The target is putative odorant binding protein 6 from Pyralidae.

Target sequence: MTTYLLVFVKIFLIQARTPEEIKGWFMQQGLACNNEYPITPEQMKMLQRHKIPDSENVKCLLACVFKKAQWLTDTGSFDIEKAKAISNEEFANSPEKKENAAKLFEECKSVNDKPVADGTKGCDRSYLATHCLVDNAPKFGFDLKHIHH

Starting antibody Fv, numbered sequentially along each chain: VH: QVQLVQSGAEVKKPGASVKVSCKASGYTSRNLIMSWVRQAPGQGIEWMGWIIPYFEFANYAQKVQGRVTMTTDRSTSTAYMDLRSLRSDDTAVYYCARRPPLYSPKLSEDERKEVWGQGTTVTVSS VL: DVVMTQSPLSLPVTLGQPASISCRSSQSKGFFFSFIDVNWFQQRPGQSPRRLIYKVSNRDSGVPDRFSGSGSGTDFTLKISRVEAEDVGFYYCMQYPALLETFGGGTKVEIK

Predicted complex (target, then binder):
Amino acid sequence: MTTYLLVFVKIFLIQARTPEEIKGWFMQQGLACNNEYPITPEQMKMLQRHKIPDSENVKCLLACVFKKAQWLTDTGSFDIEKAKAISNEEFANSPEKKENAAKLFEECKSVNDKPVADGTKGCDRSYLATHCLVDNAPKFGFDLKHIHH
Amino acid sequence: QVQLVQSGAEVKKPGASVKVSCKASGYTSRNLIMSWVRQAPGQGIEWMGWIIPYFEFANYAQKVQGRVTMTTDRSTSTAYMDLRSLRSDDTAVYYCARRPPLYSPKLSEDERKEVWGQGTTVTVSS
Amino acid sequence: DVVMTQSPLSLPVTLGQPASISCRSSQSKGFFFSFIDVNWFQQRPGQSPRRLIYKVSNRDSGVPDRFSGSGSGTDFTLKISRVEAEDVGFYYCMQYPALLETFGGGTKVEIK
């Protein structure tokens, strides 16, 4: 009984998504997006240091990643409700991470109220959202070292 | 046509270091990944790490983290794998392999090819 | 960490007969941020590995059509419809796109 239960719990935990798997997915999407929106090695180094270059190619690379994550609406807004729904699935076995991810996304919903110059393209919006997420992620217990491209 | 040519066989003592080179000929893309693997005698393939030459951005396998450094010289199209503090169980054939990036919709035929070096035998013995 | 479990470890096959190699990924399924891209490699005796199949079922250029890949979720298969003498060697599955490249343990195909 006890051994069977421990094996079952172990199998269930293997099915849950870890933060490392999520970081790996975002890194891979960023590398894929780099083909369409090429960034420089210096821009990559800036992103690794949690510095977001103020340039259109980086902003649009971020939008490309956000679109792959379904974090942008059809009108180029940061889709907070979709982001929360997906994180609830990815953190299914961690009530603390689910709640903290939802709080982080709620903290950043105000980026949709800021005026942008690129209409519905989503590049400017994704830049603002990335800044907000980077600035607030430690407050909600998330490691940023591997979230950036 | 892309080819990968590796440096020659090495014989080392425990505690030494080895630096294997892998020279690429032909097209080099910002999205290409150079992977390093090894294969001990009679064993399967073990991943060591990869580097993205354009970004000089590397990721290493946990088993060798702290003992390995992967670098590139873009002017010579050469990648390097430096393994330090050698042990007898590091005896293996070391391969470089060029991998196309996943999710790149605009790769040319040459960029899509998976290419392997010929291998470099590293023997670590007293 | 993702683990690729490959079976069988050894596969003796009669010339002209089919061969089938299985690979199971430990990756969690049913999540939005998933990796399903599985590759298959062949290593003939004394040679470097070469890729046969990418993205589960796509043959690389120059790979004979007797090789096919299939699978979904966590279970993947490489098939050789009619084994030829040149097919002797080791076969490996791998999930390529993760931060970590993870190879299966290998399957030795030999003529019996």

All structures and binding effects here are computed predictions, not measurements.

## VL position 32

Does mutating VL phenylalanine 32 to isoleucine give stronger binding than the starting design?

Prediction: No; binding is about the same. Isoleucine keeps this CDR-L1 residue's packing against target Trp25, Ala69 and Ile86, and its backbone hydrogen bond to Glu90. A hydrophobic side chain seems sufficient, aromatic or not. The starting design remains the working design.

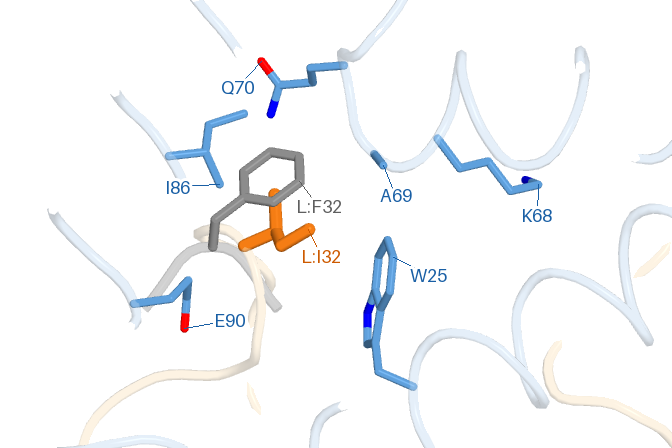
VL phenylalanine 32 (old, gray) to isoleucine (new, orange), with target Trp25, Ala69, Ile86 and Glu90 (blue). Each close-up shows one of several predicted models, with close polar atoms joined by dashes; the text goes by what most predictions agree on, which may be fewer bonds.

## VH positions 55 and 103, VL position 35

Is binding worse or better with VH phenylalanine 55 to aspartate, VH tyrosine 103 to serine and VL phenylalanine 35 to tryptophan?

Prediction: Far worse. The variant cannot be placed on the target with confidence. Of the original residues, only Phe55 in CDR-H2 makes steady contact, against target Leu31, Asn34, Ile39, Pro41 and Met44. A charge on this mostly nonpolar patch is the likeliest cause, though it is not tested alone.

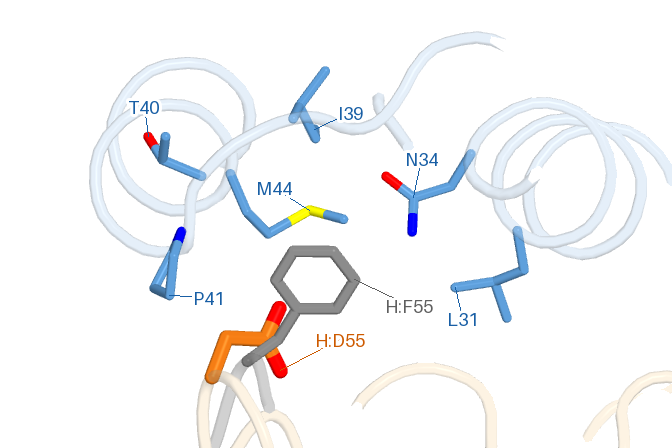
VH phenylalanine 55 to aspartate, overlaid on the earlier pose, with target Leu31, Ile39 and Met44.

## Valine at VL position 31

How does VL phenylalanine 31 to valine alter recognition of the target?

Prediction: Recognition is essentially unchanged. In CDR-L1, the ring lies against target Arg17, whereas valine only grazes Glu89 and Glu90. New hydrogen bonds elsewhere, to target Arg17 and Asn35, may compensate.

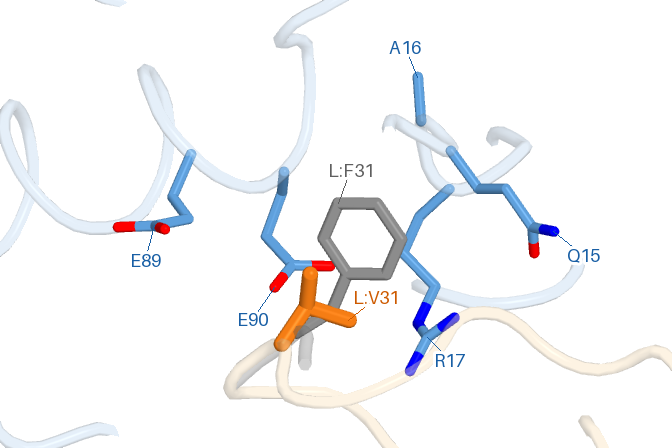
VL phenylalanine 31 to valine, with target Arg17, Glu89 and Glu90.

## Serine at VL position 31

Does VL phenylalanine 31 to serine strengthen binding?

Prediction: No; binding roughly matches the working design. Serine trades packing on target Arg17 for hydrogen bonds to Arg17 and Glu90. These charged surroundings apparently accept polar and nonpolar residues alike. The working design still carries no mutations.

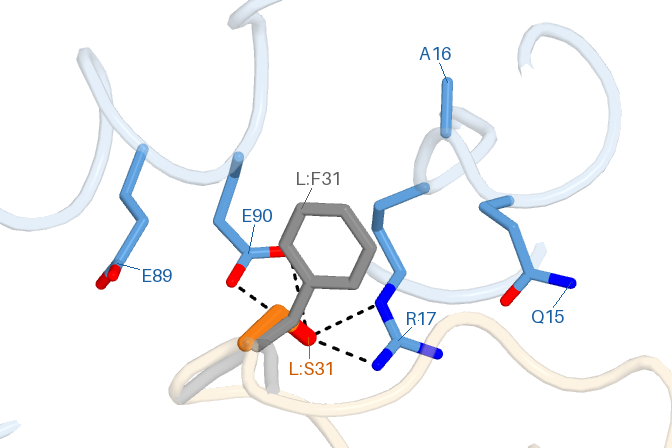
VL phenylalanine 31 to serine, with target Arg17 and Glu90.

## VH position 54

Is binding worse or better with VH tyrosine 54 to histidine?

Prediction: Worse. Both CDR-H2 rings rest against target Pro41, so the contacts do not explain the loss. Smaller, more polar histidine may cover the proline less well.

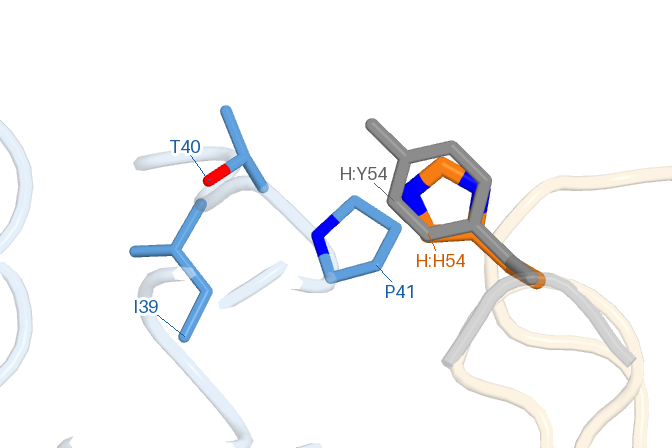
VH tyrosine 54 to histidine, with target Ile39 and Pro41.

## VL position 99

How does VL leucine 99 to arginine alter recognition?

Prediction: Recognition improves. Leucine in CDR-L3 touches target Met27, while arginine lies against Glu21 and Gly24, where its positive charge plausibly suits the glutamate.

The pose also shifts. VH Ile52 reaches target Met27, VH Ile33 meets Leu31, and VH Tyr54 hydrogen-bonds to the Ile39 backbone, although VH Phe55 leaves Pro41. The gain may come partly from this reseating. This variant becomes the working design.

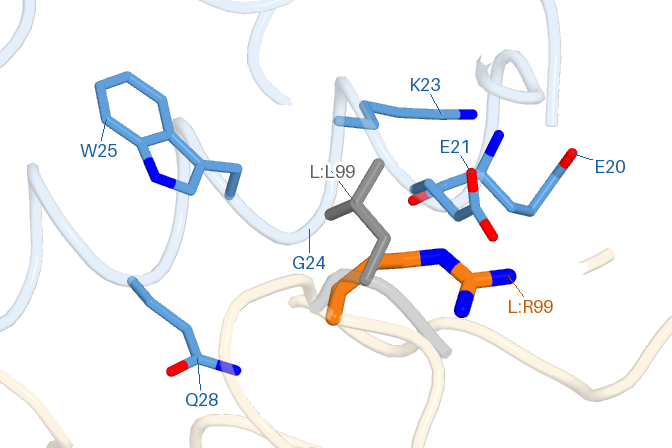
VL leucine 99 to arginine, with the old binder overlaid on the new pose, beside target Glu21 and Gly24.

## VH position 52

Does VH isoleucine 52 to valine bring stronger binding?

Prediction: No, binding weakens sharply. Isoleucine in CDR-H2 spans target Met27 and Leu31, but valine, one carbon shorter, reaches only Leu31. The pose shifts, VH Phe55 also loses Met27, and VH Phe57 leaves Lys23. Isoleucine's reach seems to hold this loop against the target helix.

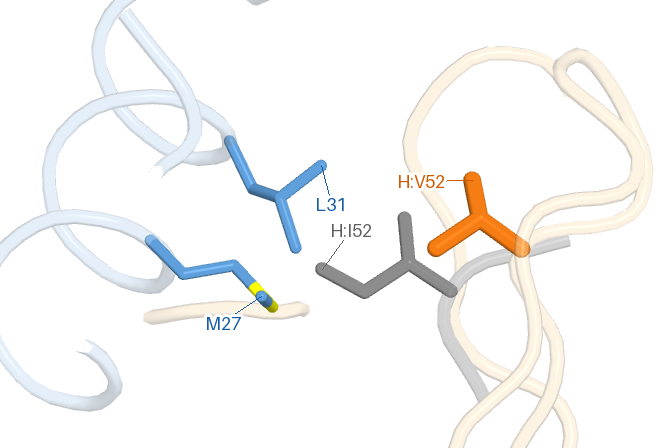
VH isoleucine 52 to valine, with target Met27 and Leu31.

## VH position 31

Is binding worse or better with VH asparagine 31 to leucine?

Prediction: Worse. Asparagine in CDR-H1 packs against and hydrogen-bonds to target Asn35. Leucine, whose side chain cannot form that bond, contacts target Leu31 instead. The nonpolar contact apparently does not make up for the polar pairing.

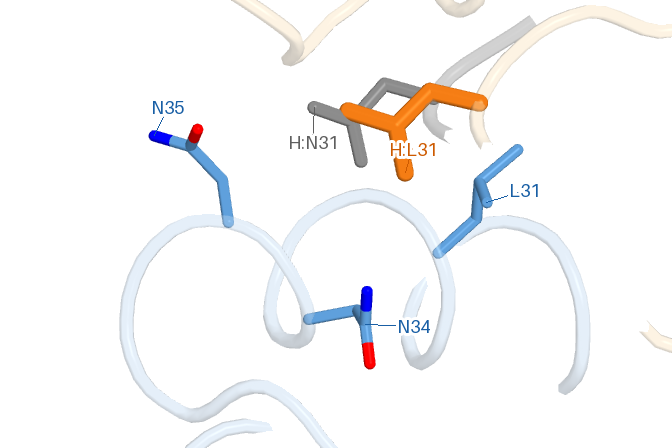
VH asparagine 31 to leucine, with target Leu31, Asn34 and Asn35.

## VH positions 52 and 57, VL position 32

How do VH isoleucine 52 to valine, VH phenylalanine 57 to leucine and VL phenylalanine 32 to tyrosine alter recognition?

Prediction: Recognition worsens. In a shifted pose, VH Val52 again misses target Met27, and VH Leu57 in CDR-H2 keeps Met27 but trades Lys23 for Met44. VL Phe32 nestles against target Trp25, Phe26 and Ala69, whereas tyrosine only brushes Trp25 and Glu90, perhaps because its hydroxyl fits poorly there. Since Val52 is harmful alone, the other mutations cannot be judged separately.

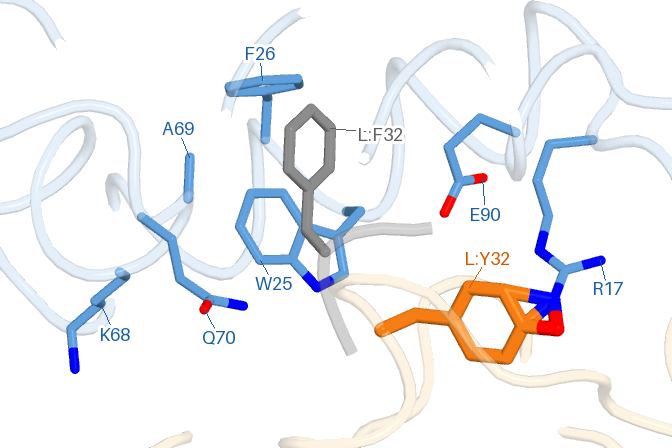
VL phenylalanine 32 to tyrosine, with target Trp25, Phe26, Ala69 and Glu90.

## VH position 55

Does VH phenylalanine 55 to histidine strengthen binding?

Prediction: No, binding weakens. Histidine hydrogen-bonds to target Asn34 and keeps Ile39 and Met44, but gives up Met27, Gly30 and Leu31. The pose shifts, and VH Tyr54 loses its bond to the Ile39 backbone. Consistent with the aspartate variant, this patch seems to prefer a nonpolar ring.

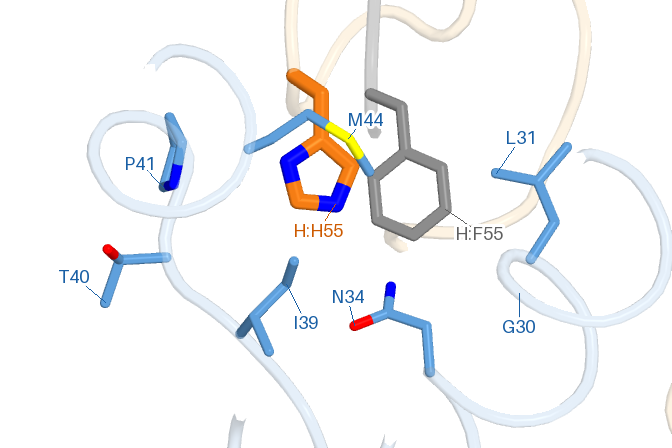
VH phenylalanine 55 to histidine, with target Leu31, Asn34, Ile39 and Met44.

## VH positions 52 and 57, VL position 31

Is binding worse or better with VH isoleucine 52 to valine, VH phenylalanine 57 to leucine and VL phenylalanine 31 to methionine?

Prediction: Worse. The pose shifts, VH positions 52, 55 and 57 all lose target Met27, and VH Leu57 moves to Gln48. VL Met31 only skims target Arg17, Glu89 and Glu90. Val52 could account for the loss, leaving methionine's own effect unknown.

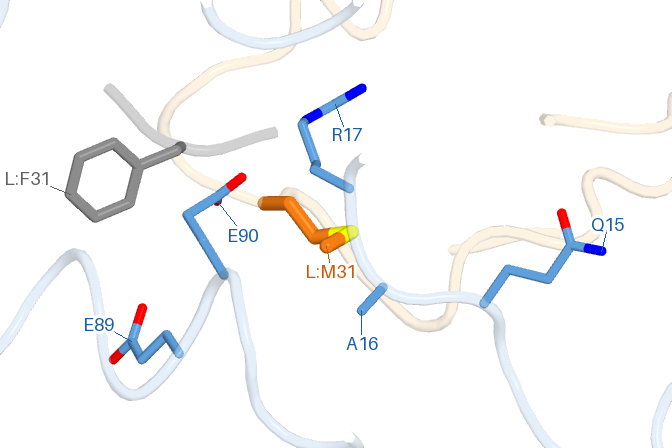
VL phenylalanine 31 to methionine, with the old binder overlaid on the new pose, beside target Arg17, Glu89 and Glu90.

## Phenylalanine at VL position 97

How does VL proline 97 to phenylalanine alter recognition?

Prediction: Recognition worsens. Proline in CDR-L3 lightly touches target Trp25, while phenylalanine presses against Arg17 and Glu21. The pose shifts, separating VH Ile33 from target Leu31, VH Ile52 from Met27 and VH Tyr54 from the Ile39 backbone. The local gain seems to cost more across the interface.

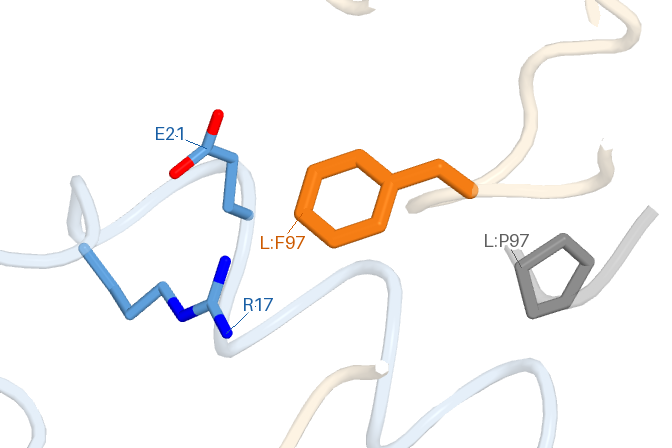
VL proline 97 to phenylalanine, with the old binder overlaid on the new pose, beside target Arg17 and Glu21.

## VH position 30

Does VH arginine 30 to lysine bring stronger binding?

Prediction: No; binding stays about level. Arginine in CDR-H1 rests on target Pro38, whereas lysine keeps the charge but hardly reaches Leu31. The Pro38 contact appears dispensable.

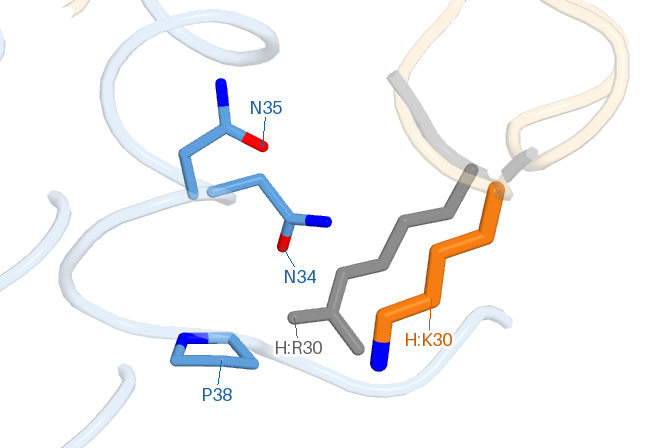
VH arginine 30 to lysine, with target Asn34, Asn35 and Pro38.

## Leucine at VL position 97

Is binding worse or better with VL proline 97 to leucine?

Prediction: Worse. Leucine leaves target Trp25 and only grazes Glu21. VH Tyr54 again loses its bond to the Ile39 backbone, and VH Phe55 loses Met27. Both replacements disturb VH contacts, suggesting that proline's compact, rigid ring helps position the binder. The working design still carries only VL Arg99.

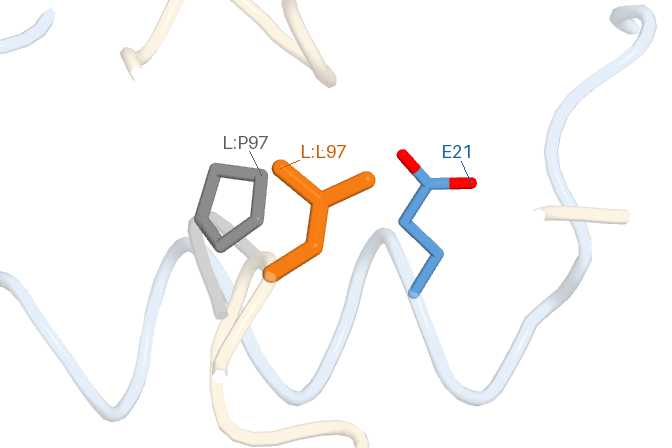
VL proline 97 to leucine, with target Glu21.

## VH position 102, VL positions 31 and 35

How do VH leucine 102 to glycine, VL phenylalanine 31 to methionine and VL phenylalanine 35 to glutamate alter recognition?

Prediction: Recognition improves. Flexible VL Met31 keeps target Arg17 and adds Glu21 and Trp25, while VL Phe32 gains Ile22 and VL Phe33 gains Ala85. Glycine in CDR-H3 drops leucine's faint contact with target Gln28, and neither residue at VL position 35 makes steady contact. These two mutations may act through loop shape, but none of the three can be credited alone. All are carried forward.

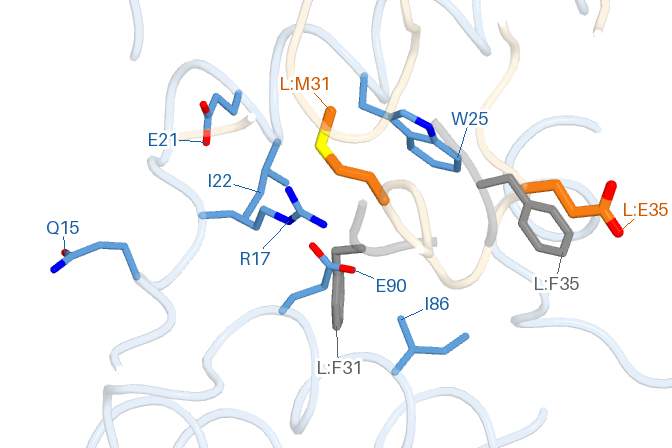
VL phenylalanine 31 to methionine and phenylalanine 35 to glutamate, with target Arg17, Glu21 and Trp25.

## What this target wants from a binder

The best design carries VH Gly102 and VL Met31, Glu35 and Arg99. It has a confidently modelled interface and is predicted to bind better than the starting design.

Its sequence: VH: QVQLVQSGAEVKKPGASVKVSCKASGYTSRNLIMSWVRQAPGQGIEWMGWIIPYFEFANYAQKVQGRVTMTTDRSTSTAYMDLRSLRSDDTAVYYCARRPPGYSPKLSEDERKEVWGQGTTVTVSS VL: DVVMTQSPLSLPVTLGQPASISCRSSQSKGMFFSEIDVNWFQQRPGQSPRRLIYKVSNRDSGVPDRFSGSGSGTDFTLKISRVEAEDVGFYYCMQYPARLETFGGGTKVEIK

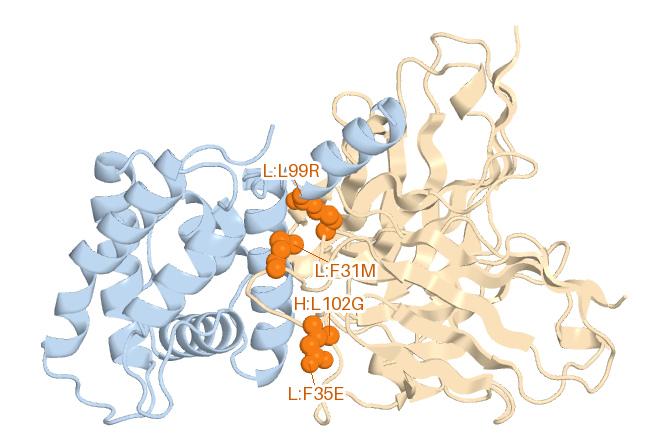
The whole final complex, with the target pale blue, the binder pale orange and mutated side chains as orange spheres.

The predictions favor nonpolar cover over target Met27, Leu31, Ile39 and Met44, supplied by VH Ile52 and Phe55. Beside them, they favor VH Tyr54 for target Pro41 and the Ile39 backbone, and the amide of VH Asn31 for Asn34 and Asn35.

On VL, they favor a hydrophobic residue at position 32 against target Trp25, Ala69 and Ile86, proline at 97, and arginine at 99, which forms a salt bridge with Glu21 in the best design. VL position 31 tolerates varied side chains, and VH position 30 accepts either arginine or lysine.

The predictions argue against shortening VH Ile52, making VH Phe55 polar, putting histidine at VH position 54 or leucine at VH position 31, and enlarging VL Pro97. New local contacts tend not to pay when they loosen CDR-H2's hold on the target.